# Substitutions in a nanobody against Onchocerca volvulus glutathione S-transferase 1

The target is the C-terminal domain of glutathione S-transferase 1 from Onchocerca volvulus.

Target sequence: NDWEEAKIMAVVLNIDELFQKLIPWTHEKNTTKKAELFRNLSESDVMPFLGRYEKFLKESTTGHIVGNKVSVADLTVFNMLMTLDDEVKLEEYPQLASFVNKIGQMPGIKEWIKKRPKTYF

Starting nanobody (VHH), numbered sequentially: QVQLQESGGGLVQPGSSLRLSCAASGFDFDFLYEAWVRQAPGKGPEWVSSINTIIGKPWYATSVKGRFSISRDNPSKTLYLQMNSLRPEDSAVYYCARSPFFFLLRGGGYRGQGTQVTVSS

The predicted pose of the binder on its target:
């Protein structure tokens, strides 16, 4: 419905803003500078993102970001968590950890993760 | 099997324009994140521009903002990069990159063989 579509778009827009701030970090090849770029974003952007969606999932009755079934909002949050990868210890965020496992085990997504091409971006 | 084909590169004079195209074939899913990345001789890959196909919002590296324009033809799913006011420092192999998820920043997206753009007086 239109309300759910608006919520989905808000999540996509919110995550896209974080994505754009992370671009310099992802492309940096100097390990010292790369670590500094991430550190600068951690407290201001990454940790608030983690806390926001951890709380959201904790309060959710469906286990989905919007509505009661998988949507692009779920995929967008999942994708950001996979982008952050080892820089974040999800053990401190049990709802996000459960969410990542749930989404990652879906048949289409699970197979794509196994088959995805390796690229340098 | 997904294949991406970049085209439209060439040898041009400074101040010229070129339009790069990226065609996709062999896919049974939508690409959610699409980008242009370039690599000059002796340098690592440099992100140029991206578009989130859900929100349609383009993003540009500072070095090309105001001169380059990313766009997409939704029916054909062809990605374009309009490059205006070309400079010698824009000389590079240009790759398009696409992913069914927003994994592109950490690898896992598809890319083609690239198209050479050379700007020389």
């Amino acid at each position: 419905n239109d309300w759910e579509e608006a919520k989905i778009m808000a999540v996509v827009l919110n995550i896209d803003e974080l994505f754009q701030k992370l671009i310099p970090w992802t492309h940096e090849k100097n390990t010292t500078k790369k670590a500094e770029l991430f550190r600068n974003l951690s407290e201001s952007d990454v940790m608030p993102f983690l806390g926001r969606y951890e709380k959201f999932l904790k309060e959710s009755t469906t286990g989905h970001i919007v509505g009661n079934k998988v949507s692009v909002a779920d995929l967008t949050v999942f994708n950001m968590l996979m982008t952050l990868d080892d820089e974040v210890k999800l053990e401190e965020y049990p709802q996000l950890a459960s969410f990542v496992n749930k989404i990652g085990q879906m048949p289409g997504i699970k197979e794509w993760i196994k088959k995805r091409p390796k690229t340098y971006f | 099997q997904v294949q991406l084909q970049e085209s439209g590169g060439g040898l041009v004079q400074p101040g010229s324009s070129l339009r790069l195209s990226c065609a996709a074939s062999g896919f049974d899913f939508d690409f959610l994140y699409e980008a242009w990345v370039r690599q000059a001789p002796g340098k690592g890959p440099e992100w140029v521009s991206s578009i989130n196909t859900i929100i349609g919002k383009p993003w540009y590296a500072t070095s090309v903002k105001g001169r380059f324009s990313i766009s997409r033809d939704n029916p054909s799913k062809t990605l374009y990069l309009q490059m205006n006011s070309l400079r010698p420092e824009d000389s590079a192999v240009y790759y398009c990159a696409r992913s069914p998820f927003f994994f592109l920043l950490r690898g896992g997206g598809y890319r083609g063989q690239g198209t050479q753009v050379t700007v020389s007086s």

All structures and outcomes below are computational predictions; none is measured.

## 1. p.Tyr33Leu

The CDR1 substitution p.Tyr33Leu is expected to reduce affinity relative to the starting design. Binder Tyr33 rests against target Phe19, and with leucine the complex cannot be modelled confidently. The shorter aliphatic side chain may be a poor replacement for a ring beside an aromatic partner.

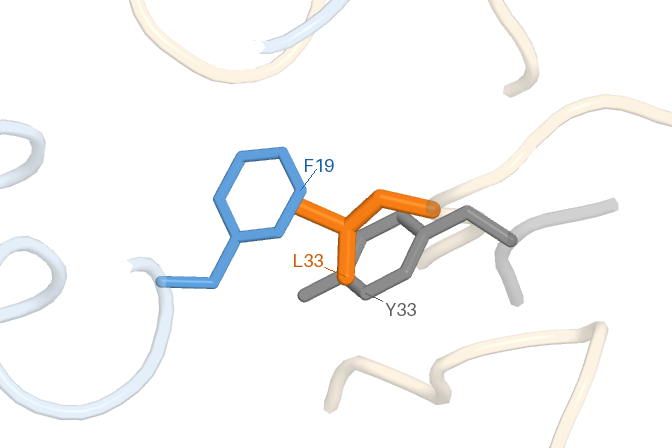
Binder p.Tyr33Leu beside target Phe19, with the old side chain gray, the new one orange and the target residue blue. Throughout, dashed lines are the polar contacts of just the one model drawn; the description keeps to bonds found in a majority of the models.

## 2. p.Phe102Ala, p.Arg106Thr and p.Gly108Val

Combining p.Phe102Ala, p.Arg106Thr and p.Gly108Val in CDR3 leaves predicted binding about the same. Originally, binder Phe102 grazes target Asn79, while Arg106 contacts target Trp25 and Thr83 and forms a salt bridge with Asp85. Binder Gly108 shares a backbone hydrogen bond with target Pro117. The candidate's pose is uncertain, so its tolerance of these changes is unexplained. The starting design is retained.

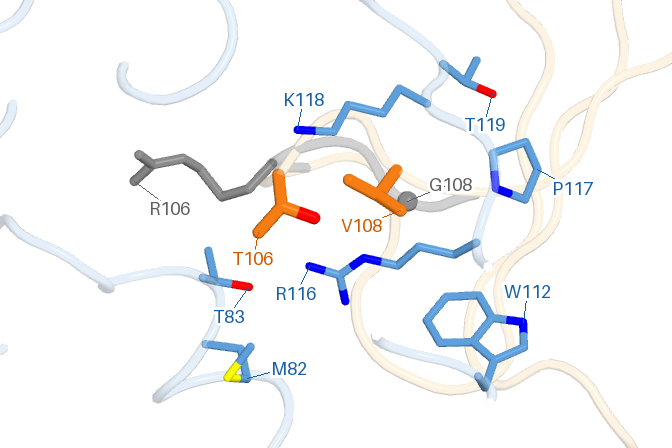
Binder p.Arg106Thr and p.Gly108Val near target Met82, Thr83, Arg116 and Pro117.

## 3. p.Leu104Val

Shortening a CDR3 side chain with p.Leu104Val is predicted to be harmless but brings no gain. Either residue only brushes target Phe121, suggesting a peripheral position. Binder Asn52 gains a hydrogen bond to target Asp16, and binder Arg106 a salt bridge with target Asp86, without evident benefit. The substitution is not carried forward.

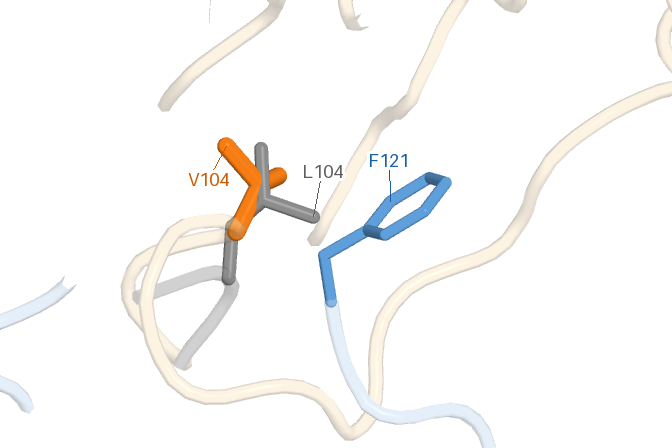
Binder p.Leu104Val beside target Phe121.

## 4. p.Phe101Val and p.Tyr110Met

With p.Phe101Val and p.Tyr110Met in CDR3, expected affinity is essentially unchanged, and the starting design stays. Binder Phe101 originally lies against target Leu75 and Trp112, and Tyr110 against target Pro117. No reliable pose emerges to explain why removing both rings costs so little.

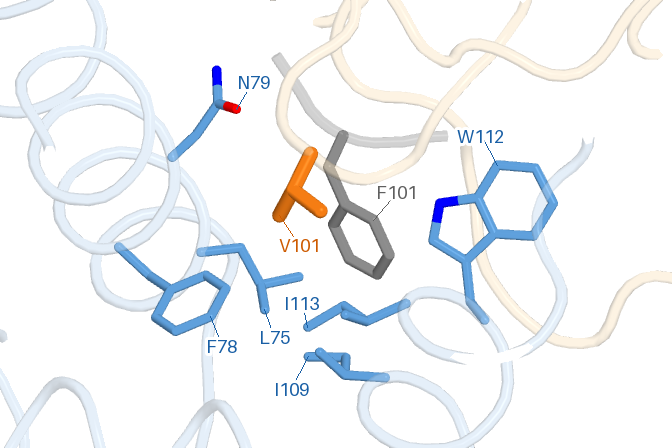
Binder p.Phe101Val among target Leu75, Phe78, Asn79 and Trp112.

## 5. p.Asn52Met

The modelled interaction gets weaker with p.Asn52Met in CDR2. Binder Asn52 lightly touches target Val12 and Asp16, whereas the candidate has no dependable placement. Methionine is longer and its side chain cannot donate a hydrogen bond, so it probably suits the neighbouring carboxylate less well.

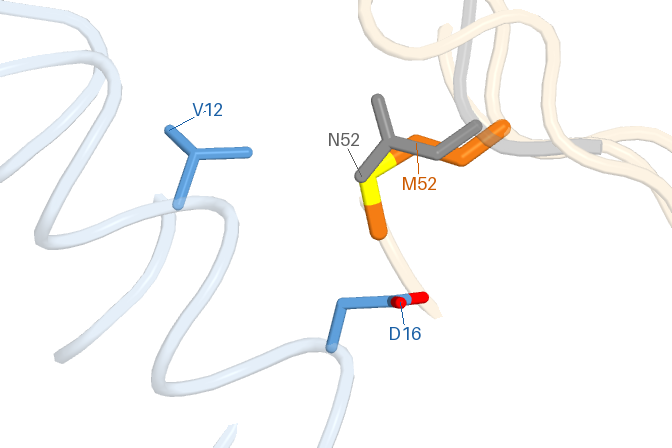
Binder p.Asn52Met beside target Val12 and Asp16.

## 6. p.Tyr33Arg and p.Lys57His

The candidate carrying p.Tyr33Arg in CDR1 and p.Lys57His in CDR2 is expected to be a weaker binder. Beforehand, Tyr33 meets target Phe19 and Lys57 just reaches target Asp16; the new contacts are uncertain. Loss of the tyrosine ring would fit candidate 1, although histidine may also contribute.

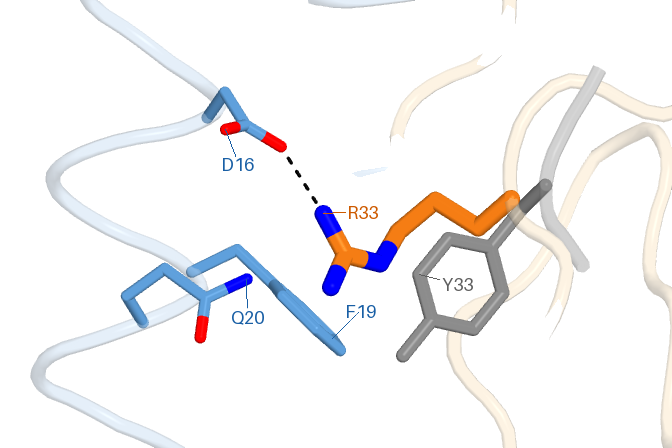
Binder p.Tyr33Arg near target Asp16, Phe19 and Gln20.

## 7. p.Ile54Phe and p.Phe103Leu

Together, p.Ile54Phe in CDR2 and p.Phe103Leu in CDR3 are expected to enhance affinity, making this the best design so far. Binder Phe54 keeps the contacts with target Met9, Val12 and Val72 and also reaches Ile8, plausibly covering this hydrophobic patch more fully. Binder residue 103 gives up packing and a backbone hydrogen bond at target Asn79 and settles against Phe19. Both substitutions are carried forward, though their contributions cannot be separated.

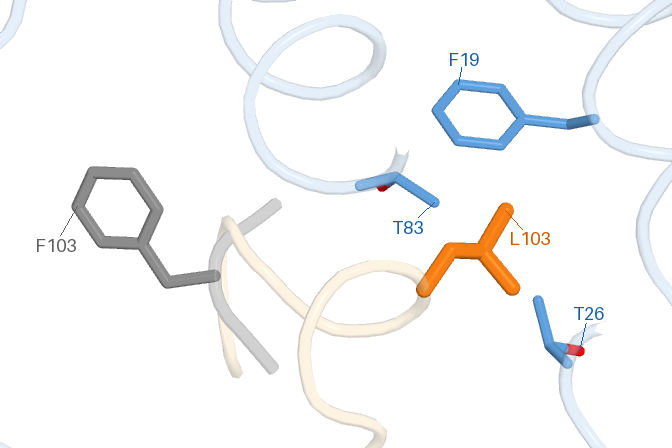
Binder p.Phe103Leu near target Phe19, Thr26 and Thr83, with the earlier binder superposed on the candidate's pose.

## 8. p.Pro100Asn and p.Phe101Val

Adding p.Pro100Asn and p.Phe101Val to CDR3 of candidate 7 is predicted to be harmful. Both original residues lean on target Trp112, and the candidate cannot be placed with confidence. A polar amide and a small branched side chain may cover the broad indole ring less effectively.

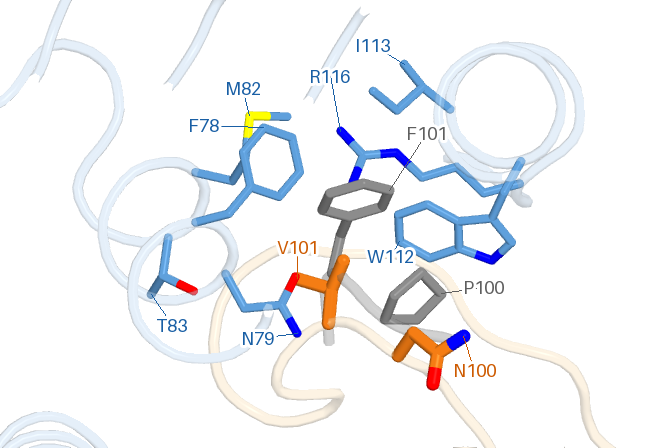
Binder p.Pro100Asn and p.Phe101Val near target Phe78, Asn79, Met82 and Trp112.

## 9. p.Ser99Phe and p.Tyr110Met

With the CDR3 pair p.Ser99Phe and p.Tyr110Met, predicted binding is weaker than for candidate 7. There, binder Ser99 skims target Trp112, while Tyr110 contacts both Trp112 and target Pro117. The new pose is unreliable, but crowding at position 99 or loss of the ring at 110 could disturb this region.

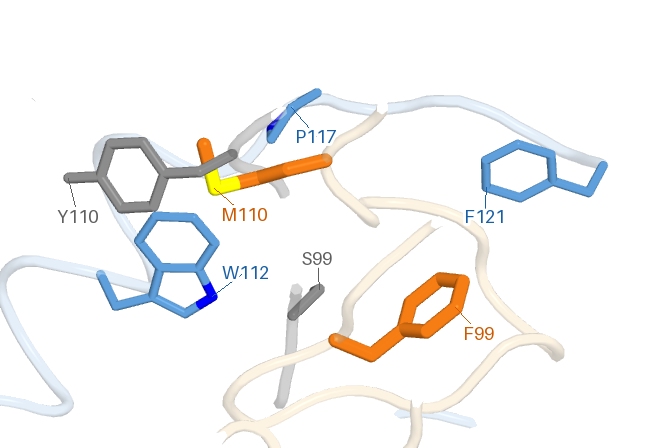
Binder p.Ser99Phe and p.Tyr110Met near target Trp112, Pro117 and Phe121.

## 10. p.Pro100Val and p.Leu105Met

The CDR3 substitutions p.Pro100Val and p.Leu105Met are expected to reduce affinity. Val100 loses proline's contact with target Trp112 and finds no stable alternative. Met105 lies against target Thr26 and His27, whereas leucine only grazes Phe121. Binder Phe102 and Leu103 gain backbone hydrogen bonds to target Asn79, and Arg106 a salt bridge with target Asp85. These gains may fail to offset the lost packing or the lost rigidity of proline.

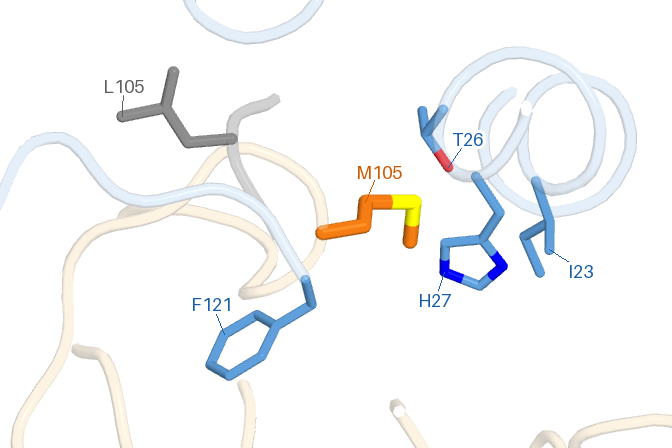
Binder p.Leu105Met near target Ile23, Thr26, His27 and Phe121, with the earlier binder superposed on the candidate's pose.

## 11. p.Arg106Gly, p.Gly108Pro and p.Tyr110Lys

When CDR3 receives p.Arg106Gly, p.Gly108Pro and p.Tyr110Lys, the modelled interaction gets weaker. In candidate 7, Arg106 brushes target Tyr120, Gly108 shares a backbone hydrogen bond with target Thr119, and Tyr110 covers target Trp112 and Pro117. The new arrangement is uncertain. Proline restricts the backbone and lacks an amide hydrogen, which could disrupt that pairing, but the other substitutions may matter as much.

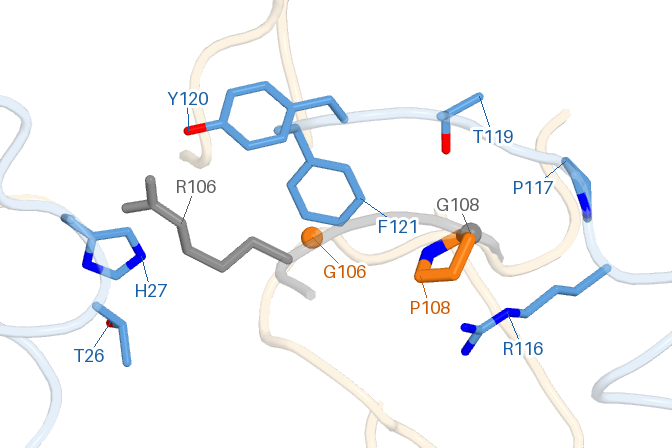
Binder p.Arg106Gly and p.Gly108Pro near target Pro117, Thr119 and Tyr120, with the candidate superposed on the earlier design's pose.

## 12. p.Asp30Leu, p.Ile55Thr and p.Pro100Leu

A candidate with p.Asp30Leu in CDR1, p.Ile55Thr in CDR2 and p.Pro100Leu in CDR3 is expected to be a stronger binder, replacing candidate 7 as the best design so far. Leu30 lightly touches target Leu75, whereas aspartate has no persistent contact. Thr55 retains packing against target Met9, Val12 and Leu13, though not Asp16. Leu100, unlike valine earlier, keeps the contact with target Trp112, and it adds a backbone hydrogen bond to Asn79.

Elsewhere, binder Tyr33 and Asn52 gain hydrogen bonds to target Asp16 and binder Trp59 moves against it, while Leu103 leaves target Phe19. Better polar pairing may underlie the result, but no single substitution can be credited.

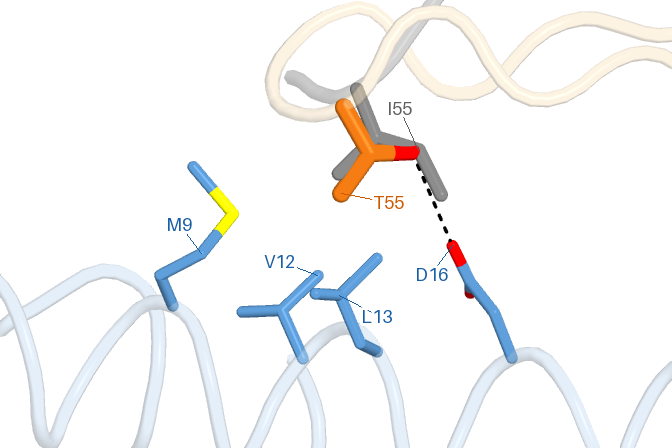
Binder p.Ile55Thr beside target Met9, Val12, Leu13 and Asp16.

## 13. p.Trp59Lys and p.Phe101Met

With p.Trp59Lys in CDR2 and p.Phe101Met in CDR3, predicted binding is much weaker than for candidate 12. Binder Trp59 originally spans target Asp16, Gln20 and Ile23 and hydrogen-bonds to Gln20. Binder Phe101 sits among target Asn79, Met82, Trp112 and Arg116. The candidate yields no trustworthy pose; flexible chains probably cannot reproduce the broad packing of these two aromatic residues.

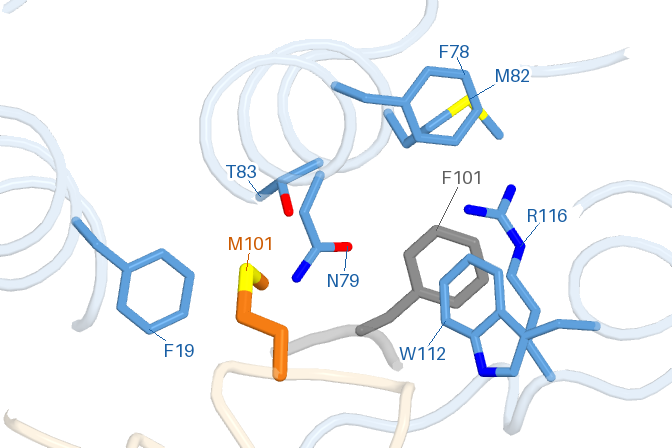
Binder p.Phe101Met among target Asn79, Met82, Trp112 and Arg116.

## 14. p.Leu30Lys, p.Trp59Thr and p.Gly109Tyr

The combination of p.Leu30Lys, p.Trp59Thr and p.Gly109Tyr, one in each CDR, is predicted to be harmful. Lys30 loses the marginal contact with target Leu75. Thr59 still hydrogen-bonds to target Gln20 but lacks tryptophan's packing along that helix. Binder Asn52 also loses its bond to target Asp16, and Thr55 its contacts with target Val12 and Leu13.

Where Gly109 only skims target Trp112 and Pro117, tyrosine lies along Thr119, Tyr120 and Phe121 and pairs with the Thr119 backbone. This gain at the target's tail apparently does not compensate for the losses.

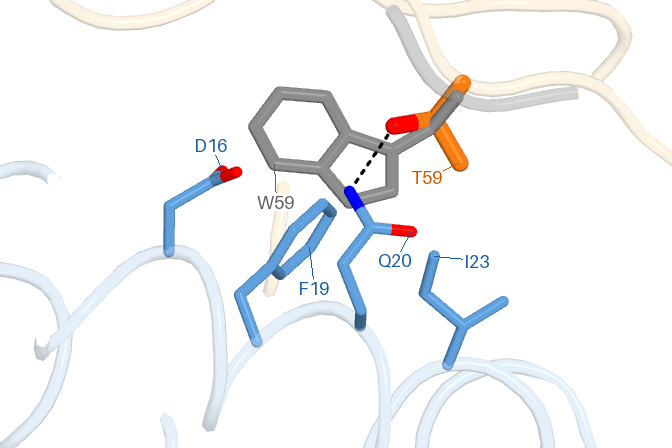
Binder p.Trp59Thr beside target Asp16, Phe19, Gln20 and Ile23.

## 15. p.Phe54Met, p.Leu105Trp and p.Gly109Phe

Introducing p.Phe54Met in CDR2 with p.Leu105Trp and p.Gly109Phe in CDR3 is expected to reduce affinity. Met54 keeps target Val72 but loses Ile8, Met9 and Val12. The added rings achieve little: Trp105 meets target Thr26 as leucine does, and Phe109 only grazes target Pro117, Thr119 and Phe121. Binder Arg106 also loses its salt bridge with target Asp85. Either that loss or the uncovered hydrophobic patch could account for the result.

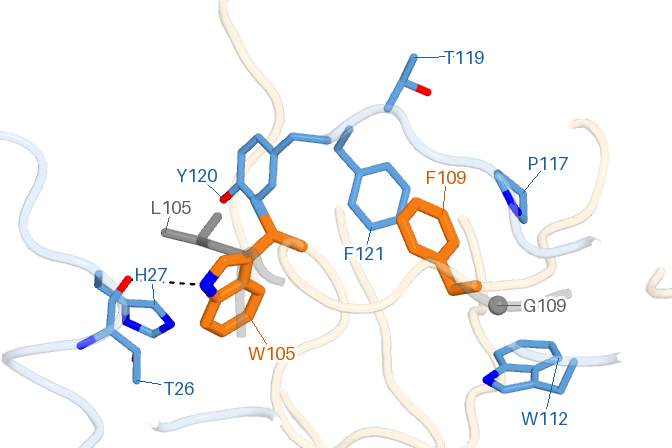
Binder p.Leu105Trp and p.Gly109Phe near target Thr26, Pro117, Thr119 and Phe121.

## 16. p.Lys57Thr

The CDR2 substitution p.Lys57Thr is expected to enhance affinity greatly over candidate 12, giving the best design so far. Despite its positive charge, binder Lys57 merely rests against target Asp16; threonine keeps that contact and adds a hydrogen bond. A short, less flexible donor probably meets this carboxylate more readily. Binder Trp59 gains packing against target Phe19 but loses its bond to Gln20. The bond from binder Tyr33 to target Asp16 also disappears, as does the contact of binder Tyr110 with target Trp112.

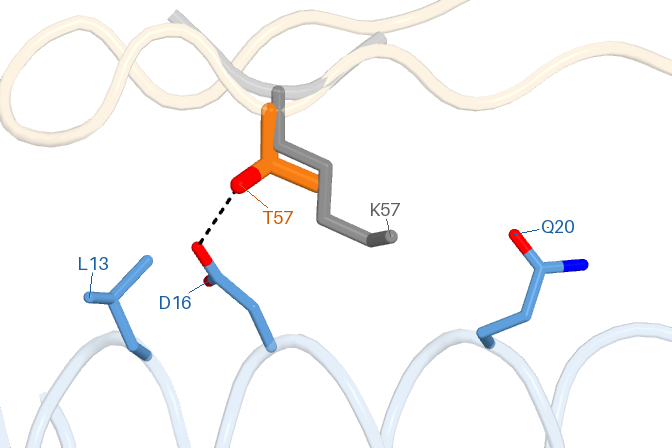
Binder p.Lys57Thr beside target Leu13, Asp16 and Gln20.

## 17. p.Phe54Leu

The modelled interaction gets weaker when p.Phe54Leu is made in CDR2 of candidate 16. Leucine retains target Met9, Val12 and Val72 but misses Ile8, and binder Leu30 loses its contact with target Ile109. Isoleucine and methionine at position 54 also miss Ile8, so this isolated change suggests that the ring's size and shape matter beyond hydrophobicity alone.

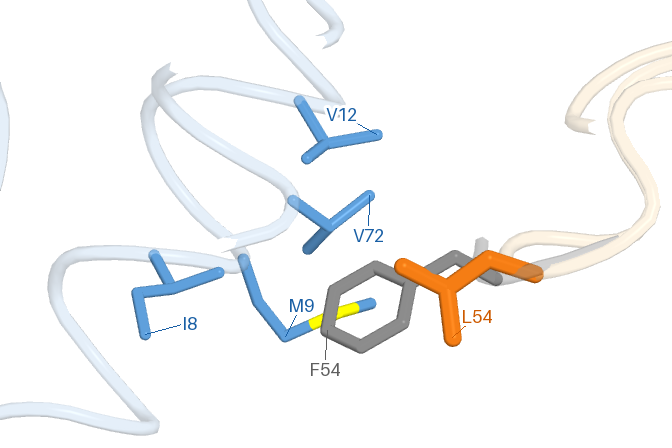
Binder p.Phe54Leu among target Ile8, Met9, Val12 and Val72.

## 18. p.Leu30Ser, p.Phe102Thr and p.Leu103Ser

The candidate with p.Leu30Ser in CDR1 and p.Phe102Thr and p.Leu103Ser in CDR3 is expected to be a weaker binder. Ser30 loses leucine's contacts with target Gly108 and Ile109. Thr102 preserves the backbone bond to target Asn79 but not the packing against Phe19 and Ile23, and Ser103 leaves target Thr26 to brush Phe19. Binder Leu32, Leu100 and Phe101 also lose interactions with target Leu75, Asn79 and Met82, respectively. Small polar side chains probably leave this largely nonpolar surface underfilled.

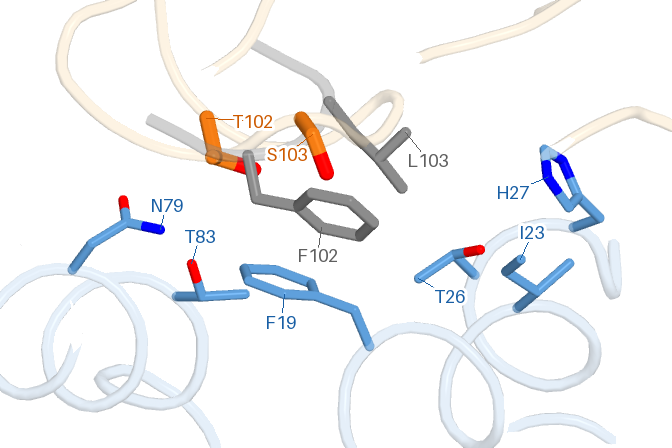
Binder p.Phe102Thr and p.Leu103Ser near target Phe19, Ile23, Thr26 and Asn79.

## Final design and target preferences

Candidate 16 is the best overall, with much stronger predicted binding than the starting design and a confidently modelled interface. It carries p.Asp30Leu, p.Ile54Phe, p.Ile55Thr, p.Lys57Thr, p.Pro100Leu and p.Phe103Leu.

Final sequence: QVQLQESGGGLVQPGSSLRLSCAASGFDFLFLYEAWVRQAPGKGPEWVSSINTFTGTPWYATSVKGRFSISRDNPSKTLYLQMNSLRPEDSAVYYCARSLFFLLLRGGGYRGQGTQVTVSS

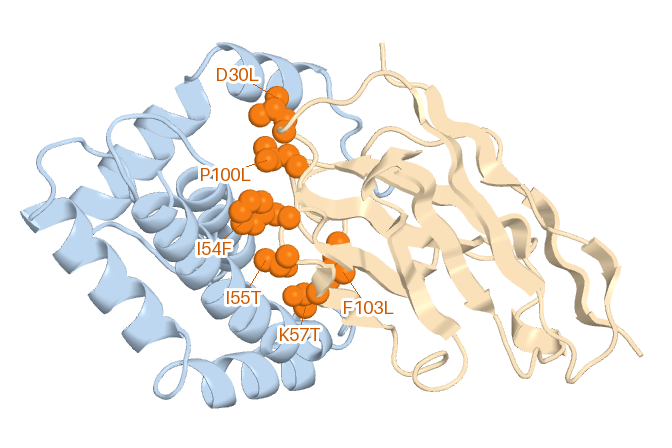
The whole final complex, with the target pale blue, the binder pale orange and side chains that differ from the start as orange spheres.

The predictions favor a CDR2 that surrounds target Asp16 with short hydrogen-bond donors: Asn52, Thr55 and Thr57. Aromatic residues flank them, with Phe54 on the target's Ile8, Met9, Val12 and Val72 patch and Trp59 along the target helix from Asp16 to Ile23. Single substitutions support Asn52, Phe54 and Thr57, as well as CDR1 Tyr33 in the starting design; the other preferences rest on combined changes and modelled contacts.

Elsewhere, the predictions favor sizeable nonpolar side chains: Leu30 against target Ile109, Leu100 and Phe101 against target Trp112, Phe102 against target Phe19 and Ile23, and Leu103 against target Thr26. The CDR3 backbone bonds to target Asn79 and Pro117. Binder Arg106 pairs with target Asp85 and Asp86, although it, Phe101 and Phe102 appear replaceable in early, uncertain models. Framework Val37 and Pro45 meet the target's aromatic tail, and Trp47 meets target Ile23 and His27, but these positions are untested.

The predictions argue against replacing the aromatic residues at binder positions 33, 54 and 59, placing long flexible chains beside target Asp16, or exchanging nonpolar packing residues for small polar ones. Extra contacts at the target's tail are not expected to repay lost packing on its helices.